Researcher: The target is a bacterial restriction system protein with an Mrr-like N-terminal domain: MMIPDFQSIMLPLLKISEDKKEHTLQEVRNSLADYFNLTKEEKSKLLSKSKQPVFNNRVGWARTYLKKAGLLEYTPKGHFRITERGLKVLQEKPSIINVKYLKQFPELLEFIKPTKKEKKIKDKGIELLLEEKTPEDLLEIG

The starting binder is a nanobody, with both chains numbered sequentially: QVQLQESGGGLVQPGGSLRLSCAASGTSLFRLAVGWYRQAPGKERELVASILSSGSTNYAESVEGRFTISRDNVKNTLYLQMNSLKPEDTAMYYCRDFLKDSWGQGTQVTVSS

Predicted starting complex, target first:
């Protein structure tokens, strides 16, 4: 049927990180693909421009938003782990973590807050951004 | 409706070994991540080891090299092999399903002479 959007990926991704250990993006992609019962066809579906698998891209954006909200942090090797804020969020047992939920954190508001000129570019919507590589994808290659 | 039942705890001498088991009833228990936590008296519950559905494992520094987490998908059972036990490992050990935010009732491990 459908590959999950990045907002529905954020809570299970944060839950994987509960162990406070470093995780790689690839290991969590594998686990989340199993969690969402993705078929081989869904796993292999590619974005039209970047040719990255759609699901892998959306996991990357879920990590980006969680990191920008201060719930995850990067480690020196370019991996990531949960922060104390992220652990507190999990202890509150939210039923969903989406962008609306994350707006309570000032750091996320700074990430999504445009300047006047940048507002027109960012008003193209989240789905258009999901067609592009994440900032972390570009940096992780280097 | 996931139910977790730990077993395998007991009294053991320093340097000894124990194997903890966590049986899960219900479907898809190990679909995301599961782990072992422990809590000594007067202390906070702490992670001992975790395993993702992909098979990746993580360990607390205090147990790395001595403990091994594993699972048996056929039996739907999570294991913790504990070798070279120390008095500091004395604690109640809990199985946890990260997805369902559920805990077992625990099994006591006591390491003393």
């Amino acid at each position: 049927m459908m590959i999950p959007d990045f907002q529905s990926i954020m809570l299970p991704l944060l839950k994987i990180s509960e162990d406070k250990k470093e995780h790689t993006l690839q290991e969590v992609r594998n686990s989340l693909a199993d969690y969402f019962n993705l078929t081989k066809e869904e796993k292999s579906k590619l974005l039209s421009k970047s040719k990255q698998p759609v699901f892998n891209n959306r996991v990357g954006w879920a990590r980006t938003y969680l990191k920008k909200a201060g719930l995850l942090e990067y480690t020196p090797k370019g991996h990531f782990r949960i922060t104390e804020r992220g652990l507190k969020v999990l202890q509150e047992k939210p039923s969903i973590i989406n962008v609306k939920y994350l707006k309570q954190f000032p750091e996320l508001l700074e990430f999504i807050k445009p300047t006047k000129k940048e507002k027109k570019i960012k008003d193209k919507g989240i789905e258009l951004l999901l067609e592009e590589k994440t900032p972390e994808d570009l940096l992780e290659i280097g | 409706q996931v139910q977790l039942q730990e077993s395998g705890g007991g009294l053991v001498q320093p340097g000894g070994s124990l194997r903890l088991s966590c049986a899960a009833s219900g479907t898809s228990l190990f679909r995301l991540a599961v782990g072992w936590y422990r809590q000594a008296p007067g202390k906070e519950r702490e992670l001992v080891a975790s395993i993702l559905s992909s098979g990746s494992t993580n360990y607390a520094e205090s147990v790395e090299g001595r403990f091994t987490i594993s699972r048996d998908n056929v039996k739907n059972t999570l294991y913790l092999q504990m070798n070279s036990l120390k008095p500091e490992d004395t604690a109640m050990y809990y199985c946890r399903d990260f997805l369902k935010d559920s805990w077992g009732q625990g099994t006591q491990v006591t390491v003393s002479s």

All structures and binding outcomes here are computed, not measured.

Does swapping N to S at position 58, in the binder's CDR2, weaken its hold on the target?

Modeller: Yes, the predicted hold is greatly reduced. N58 hydrogen-bonds to target D19 and rests against target K21, while the variant has no reliable docking position. Serine may be too short to serve there in this arrangement.

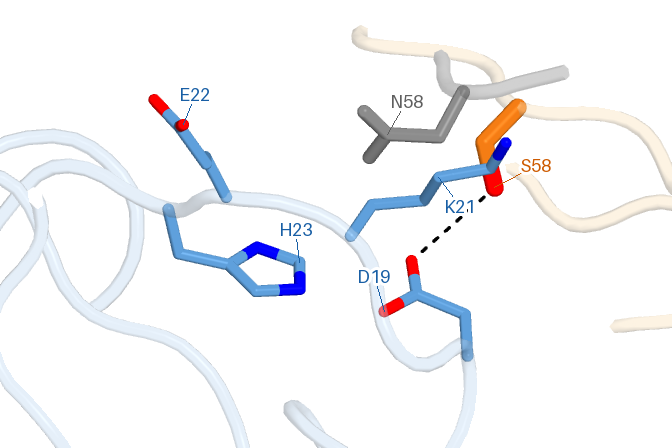
N to S at position 58 beside target D19 and K21, with the old side chain gray, the new one orange and target residues blue. In every panel, a dashed line is a polar contact in that particular model; the text follows the consensus of the predictions, so the two can differ.

Researcher: What do S to T at position 56 and L to I at position 99 do to the interaction?

Modeller: They are predicted to loosen it severely, leaving the placement uncertain. In CDR2, S56 only grazes target E27. In CDR3, L99 lies against target Y35, and its backbone hydrogen-bonds to target K15. Both swaps add branching near the backbone, but their effects cannot be separated.

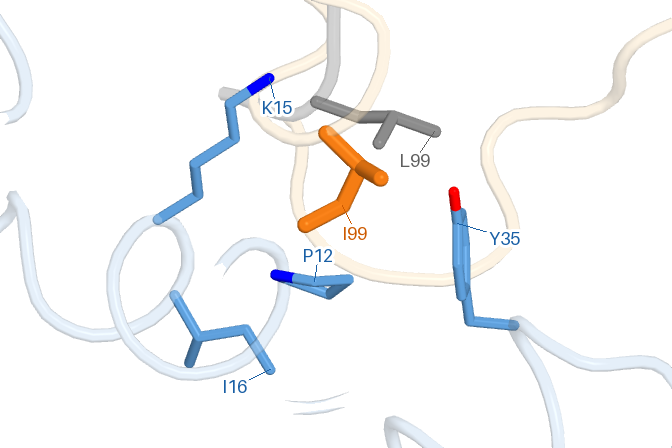
L to I at position 99, with target P12, K15, I16 and Y35.

Researcher: Should a variant with R to K at position 31, N to S at position 58 and F to I at position 98 bind worse than the running best?

Modeller: No, it should bind better, and it becomes the running best. The binder shifts. In CDR1, R31 hydrogen-bonded to target N37 and the backbone of D34 and Y35, whereas K31 just brushes D34 and N37. S58 retains the hydrogen bond to target D19 and sits against D19 and K21. In CDR3, F98 lay on target E18 and D19, while I98 meets K15.

Binder L32 leaves the target's hydrophobic patch of P12, I16 and Y35, binder L99 spreads onto P12 and I16, and framework Y37 settles against target E18. No single swap earns the credit, but S58, harmful alone, evidently fits in this company.

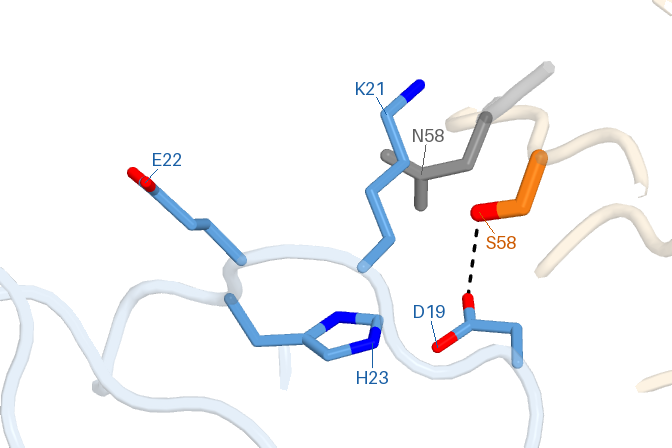
N to S at position 58, with target D19, K21, E22 and H23.

Researcher: Is S to I at position 50 tolerated without loss of affinity?

Modeller: No, predicted affinity falls. S50 in CDR2 hardly reaches target D19, while I50 presses against it. A hydrophobic group may shield that carboxylate from water without offering a hydrogen bond in return.

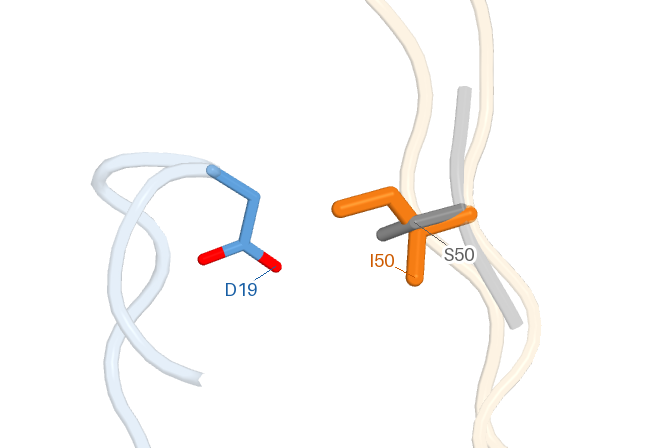
S to I at position 50, with target D19.

Researcher: How does a variant with S to R at position 53 and S to T at position 58 stack up against the running best?

Modeller: Far behind in predicted binding, with no dependable pose. S53 in CDR2 hydrogen-bonds to target S31 and D34, and S58 to target D19. Arginine could pair with an aspartate but may be too long here, and threonine's extra methyl may crowd D19. Either could be responsible.

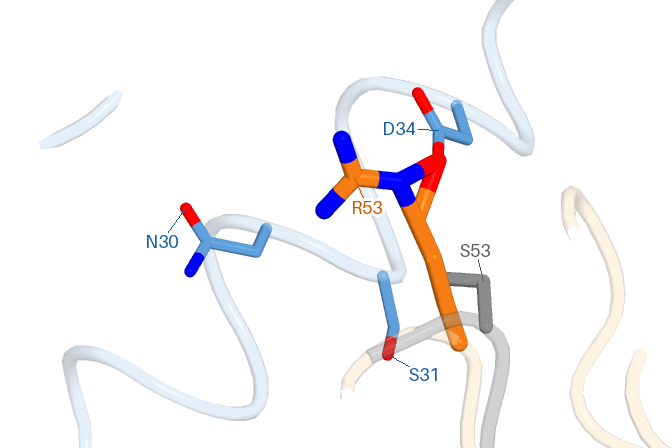
S to R at position 53, with target N30, S31 and D34.

Researcher: Does L to P at position 99 reduce the binder's hold?

Modeller: Yes, the modelled hold drops sharply and the docking becomes uncertain. L99 touches target P12, K15, I16 and Y35, with a backbone hydrogen bond to K15. Proline has less reach, lacks a backbone NH and constrains the loop, any of which could spoil that fit.

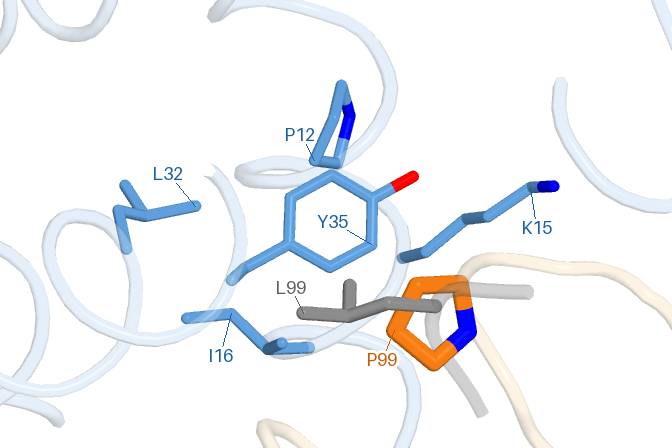
L to P at position 99, with target P12, K15, I16, L32 and Y35.

Researcher: What happens to the interaction with S to V at position 50, T to I at position 57 and S to R at position 58?

Modeller: It is predicted to loosen greatly, and no clear pose emerges. Within CDR2, S50 skims target D19, T57 has no consistent partner, and S58 hydrogen-bonds to D19. Valine may repeat isoleucine's trouble at 50, and arginine would bring bulk and positive charge near target K21, though neither is isolated.

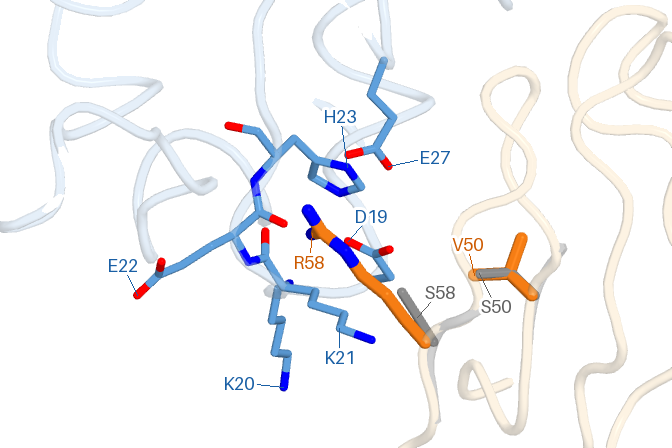
S to R at position 58 and S to V at position 50, overlaid on the earlier pose near target D19 and K21.

Researcher: Should L to G at position 52 with K to F at position 100 bind worse than the running best?

Modeller: Yes, much worse by prediction, with no settled placement. L52 in CDR2 nestles against target I16 and E27, and K100 in CDR3 leans on target Y35. Glycine strips away the leucine's contact surface, while phenylalanine puts a rigid ring beside Y35. Either might cause the loss.

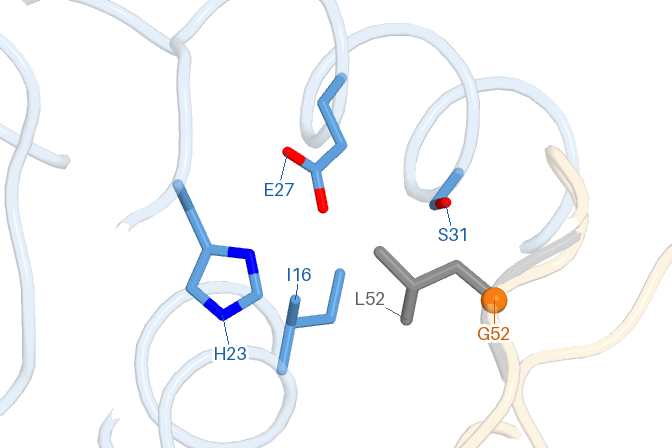
L to G at position 52, overlaid on the earlier pose near target I16 and E27.

Researcher: Are F to G at position 30 and L to I at position 99 tolerated without loss of affinity?

Modeller: Yes, predicted affinity even improves, making this the running best. Position 30 in CDR1 has no lasting target contact before or after. I99 keeps the contacts with target P12, I16 and Y35 and the backbone hydrogen bond to K15, though it no longer rests against K15. Binder K31 gains a hydrogen bond to target N37, and both K31 and S53 close against target D34. Glycine may let CDR1 settle, but either swap could drive the gain.

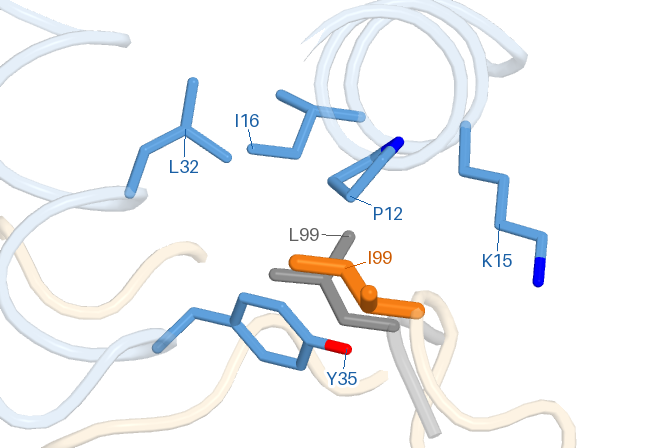
L to I at position 99, with target P12, K15, I16, L32 and Y35.

Researcher: How does a variant with L to M at position 52, S to F at position 58 and R to Y at position 96 compare on binding?

Modeller: It is predicted to fall far behind, without a trustworthy pose. L52 contacts target I16 and E27, S58 hydrogen-bonds to target D19, and R96 in CDR3 forms a salt bridge with target E18. Methionine stays hydrophobic, but phenylalanine removes the hydroxyl and tyrosine the charge, so there are several suspects.

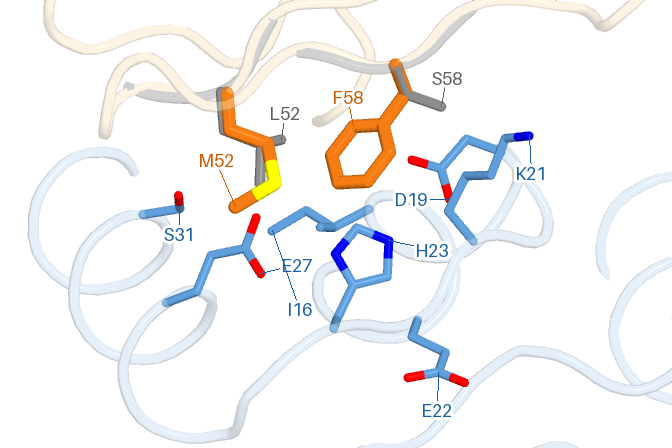
L to M at position 52 and S to F at position 58, overlaid on the earlier pose near target I16, D19, K21 and E27.

Researcher: Does S to L at position 58 alone weaken the hold?

Modeller: Yes, the predicted hold is far weaker and the binder's position unresolved. Leucine cannot reproduce serine's side-chain hydrogen bond to target D19, and it adds nonpolar bulk beside that charge. This suggests a preference for a compact polar residue.

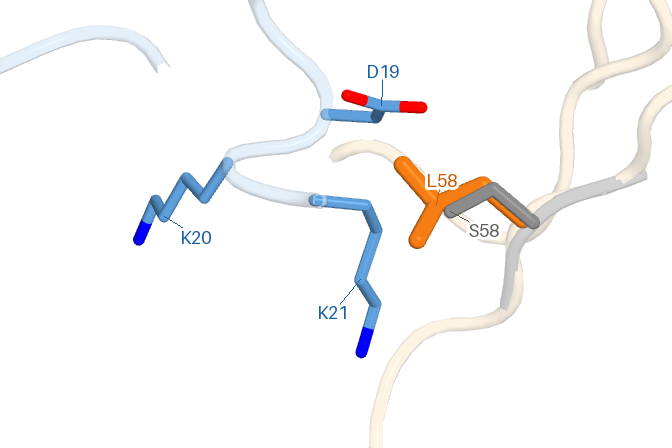
S to L at position 58, overlaid on the earlier pose near target D19, K20 and K21.

Researcher: What do K to N at position 31 and S to N at position 54 do to the interaction?

Modeller: They loosen it greatly in the prediction. N31 still touches target D34 but loses lysine's hydrogen bond to target N37, perhaps for lack of reach. In CDR2, S54 grazes target E27 and S31, and N54 only E27. Binder S53 also stops resting against D34, and S56 loses a hydrogen bond to E27, so the damage extends beyond the swapped pair.

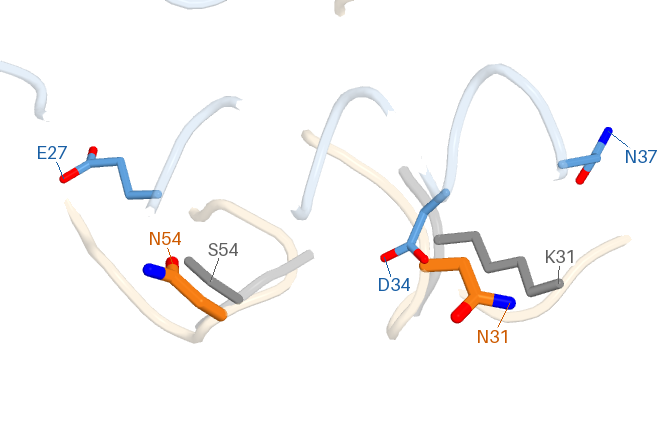
K to N at position 31 and S to N at position 54, with target E27, D34 and N37.

Researcher: Should the variant with K to G at position 100 bind worse than the running best?

Modeller: No, it should bind better, and it takes over as the running best. K100 lay against target Y35, which G100 scarcely touches. Contacts alone don't explain the gain, though glycine may let CDR3 bend more comfortably next to I99.

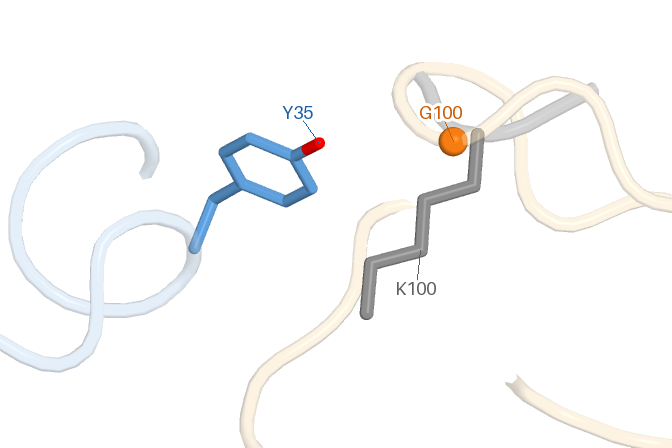
K to G at position 100, with target Y35.

Researcher: Is Y to F at position 59 tolerated?

Modeller: Yes, with predicted affinity about unchanged, so the running best keeps Y59. This CDR2 tyrosine makes only glancing contact with target K21, while F59 forms a backbone hydrogen bond to it. The tyrosine hydroxyl appears dispensable.

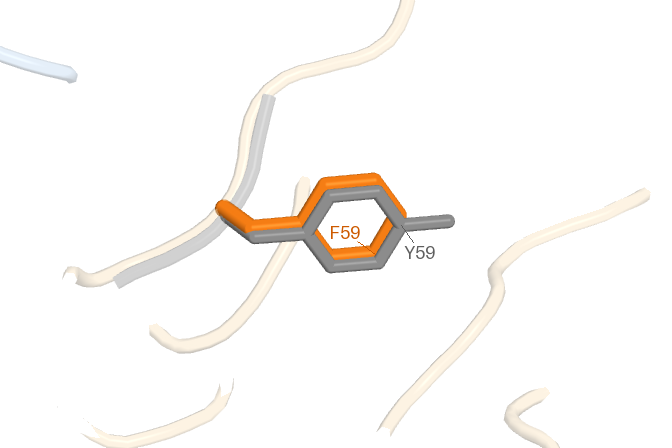
Y to F at position 59, with no target residue close enough to be drawn.

Researcher: Where does a variant with S to A at position 53 and R to Y at position 96 stand against the running best?

Modeller: Far behind in computed binding, with its docking in doubt. Alanine lacks the hydroxyl S53 offers target D34, and tyrosine cannot replace the salt bridge from R96 to target E18. Both swaps remove a partner for an acidic residue, and their shares are unknown.

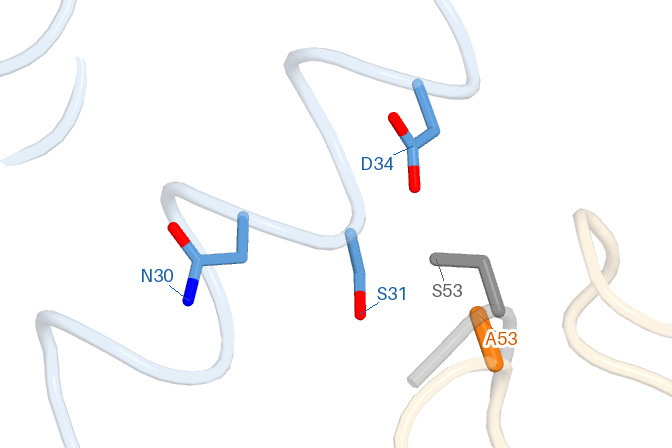
S to A at position 53, with target N30, S31 and D34.

Researcher: Do S to T at position 56, I to S at position 98 and I to L at position 99 reduce the hold?

Modeller: Yes, the predicted hold falls steeply, and no convincing pose remains. S56 hydrogen-bonds to target E27, I98 lies against target K15, and I99 covers the target's hydrophobic patch. Serine at 98 offers little surface to the lysine's hydrocarbon stem, but the other swaps may matter as much.

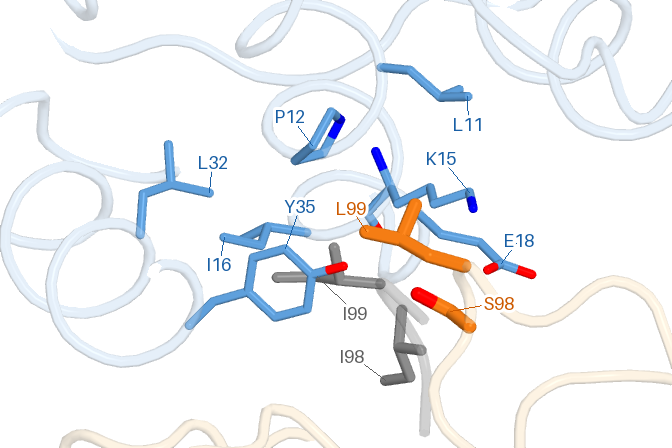
I to L at position 99 and I to S at position 98, overlaid on the earlier pose near target P12, K15, I16 and Y35.

Researcher: What does K to I at position 31 do to the interaction?

Modeller: It loosens the modelled interaction. K31 hydrogen-bonds to target N37, whereas I31 simply rests against target D34. A long side chain with a donor at its tip seems to suit this polar spot better.

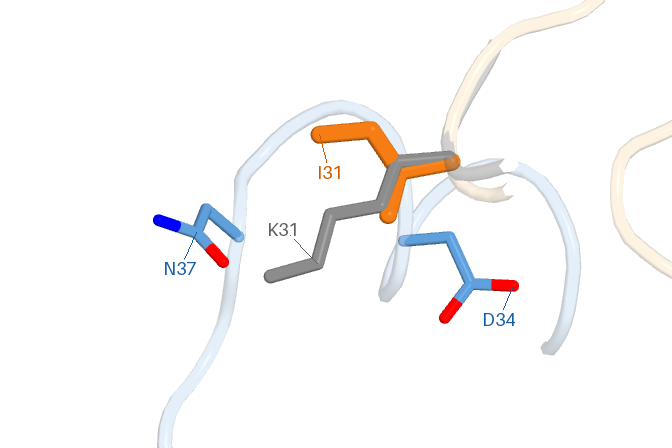
K to I at position 31, with target D34 and N37.

Researcher: Should I to L at position 99, by itself, bind worse than the running best?

Modeller: Yes, it should bind far worse. L99 still covers target P12, I16 and Y35 and also lies against K15, but the backbone hydrogen bond moves from K15 to Y35. Leucine made the K15 bond in earlier designs, so isoleucine's advantage may depend on the surrounding loop.

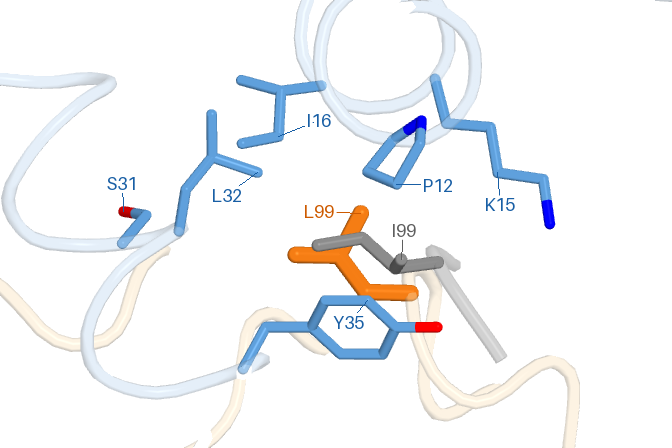
I to L at position 99, with target P12, K15, I16 and Y35.

Researcher: Which design is best overall, and what does this target want?

Modeller: The best carries G30, K31, S58, I98, I99 and G100, and is predicted to bind far better than the start, with a confidently modelled interface: QVQLQESGGGLVQPGGSLRLSCAASGTSLGKLAVGWYRQAPGKERELVASILSSGSTSYAESVEGRFTISRDNVKNTLYLQMNSLKPEDTAMYYCRDIIGDSWGQGTQVTVSS

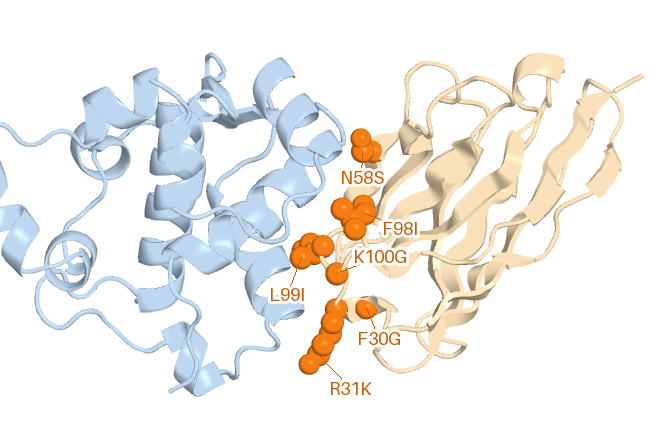
The final complex, with the target pale blue, the binder pale orange and side chains that differ from the start as orange spheres.

Modeller: The predictions favor isoleucine at binder position 99, covering target P12, I16 and Y35 with a backbone hydrogen bond to K15. It is flanked by hydrophobic I98 against K15 and a small, flexible G100.

Around that patch, they favor polar partners for the target's acids: binder R96 and Y37 for E18, and serines at 58, 56 and 53 for D19, E27 and D34 respectively. Binder K31 reaches target N37, while binder L47 and L52 rest against target D19 and E27. Support for keeping 52, 53, 56, 96 and 98 comes only from contacts and combined swaps.

They disfavor hydrophobic bulk at 50 or 58, isoleucine at 31, proline at 99 and, in the final setting, even leucine there. Extra contact does not guarantee better predicted binding, and a swap that hurts alone can fit once other residues change.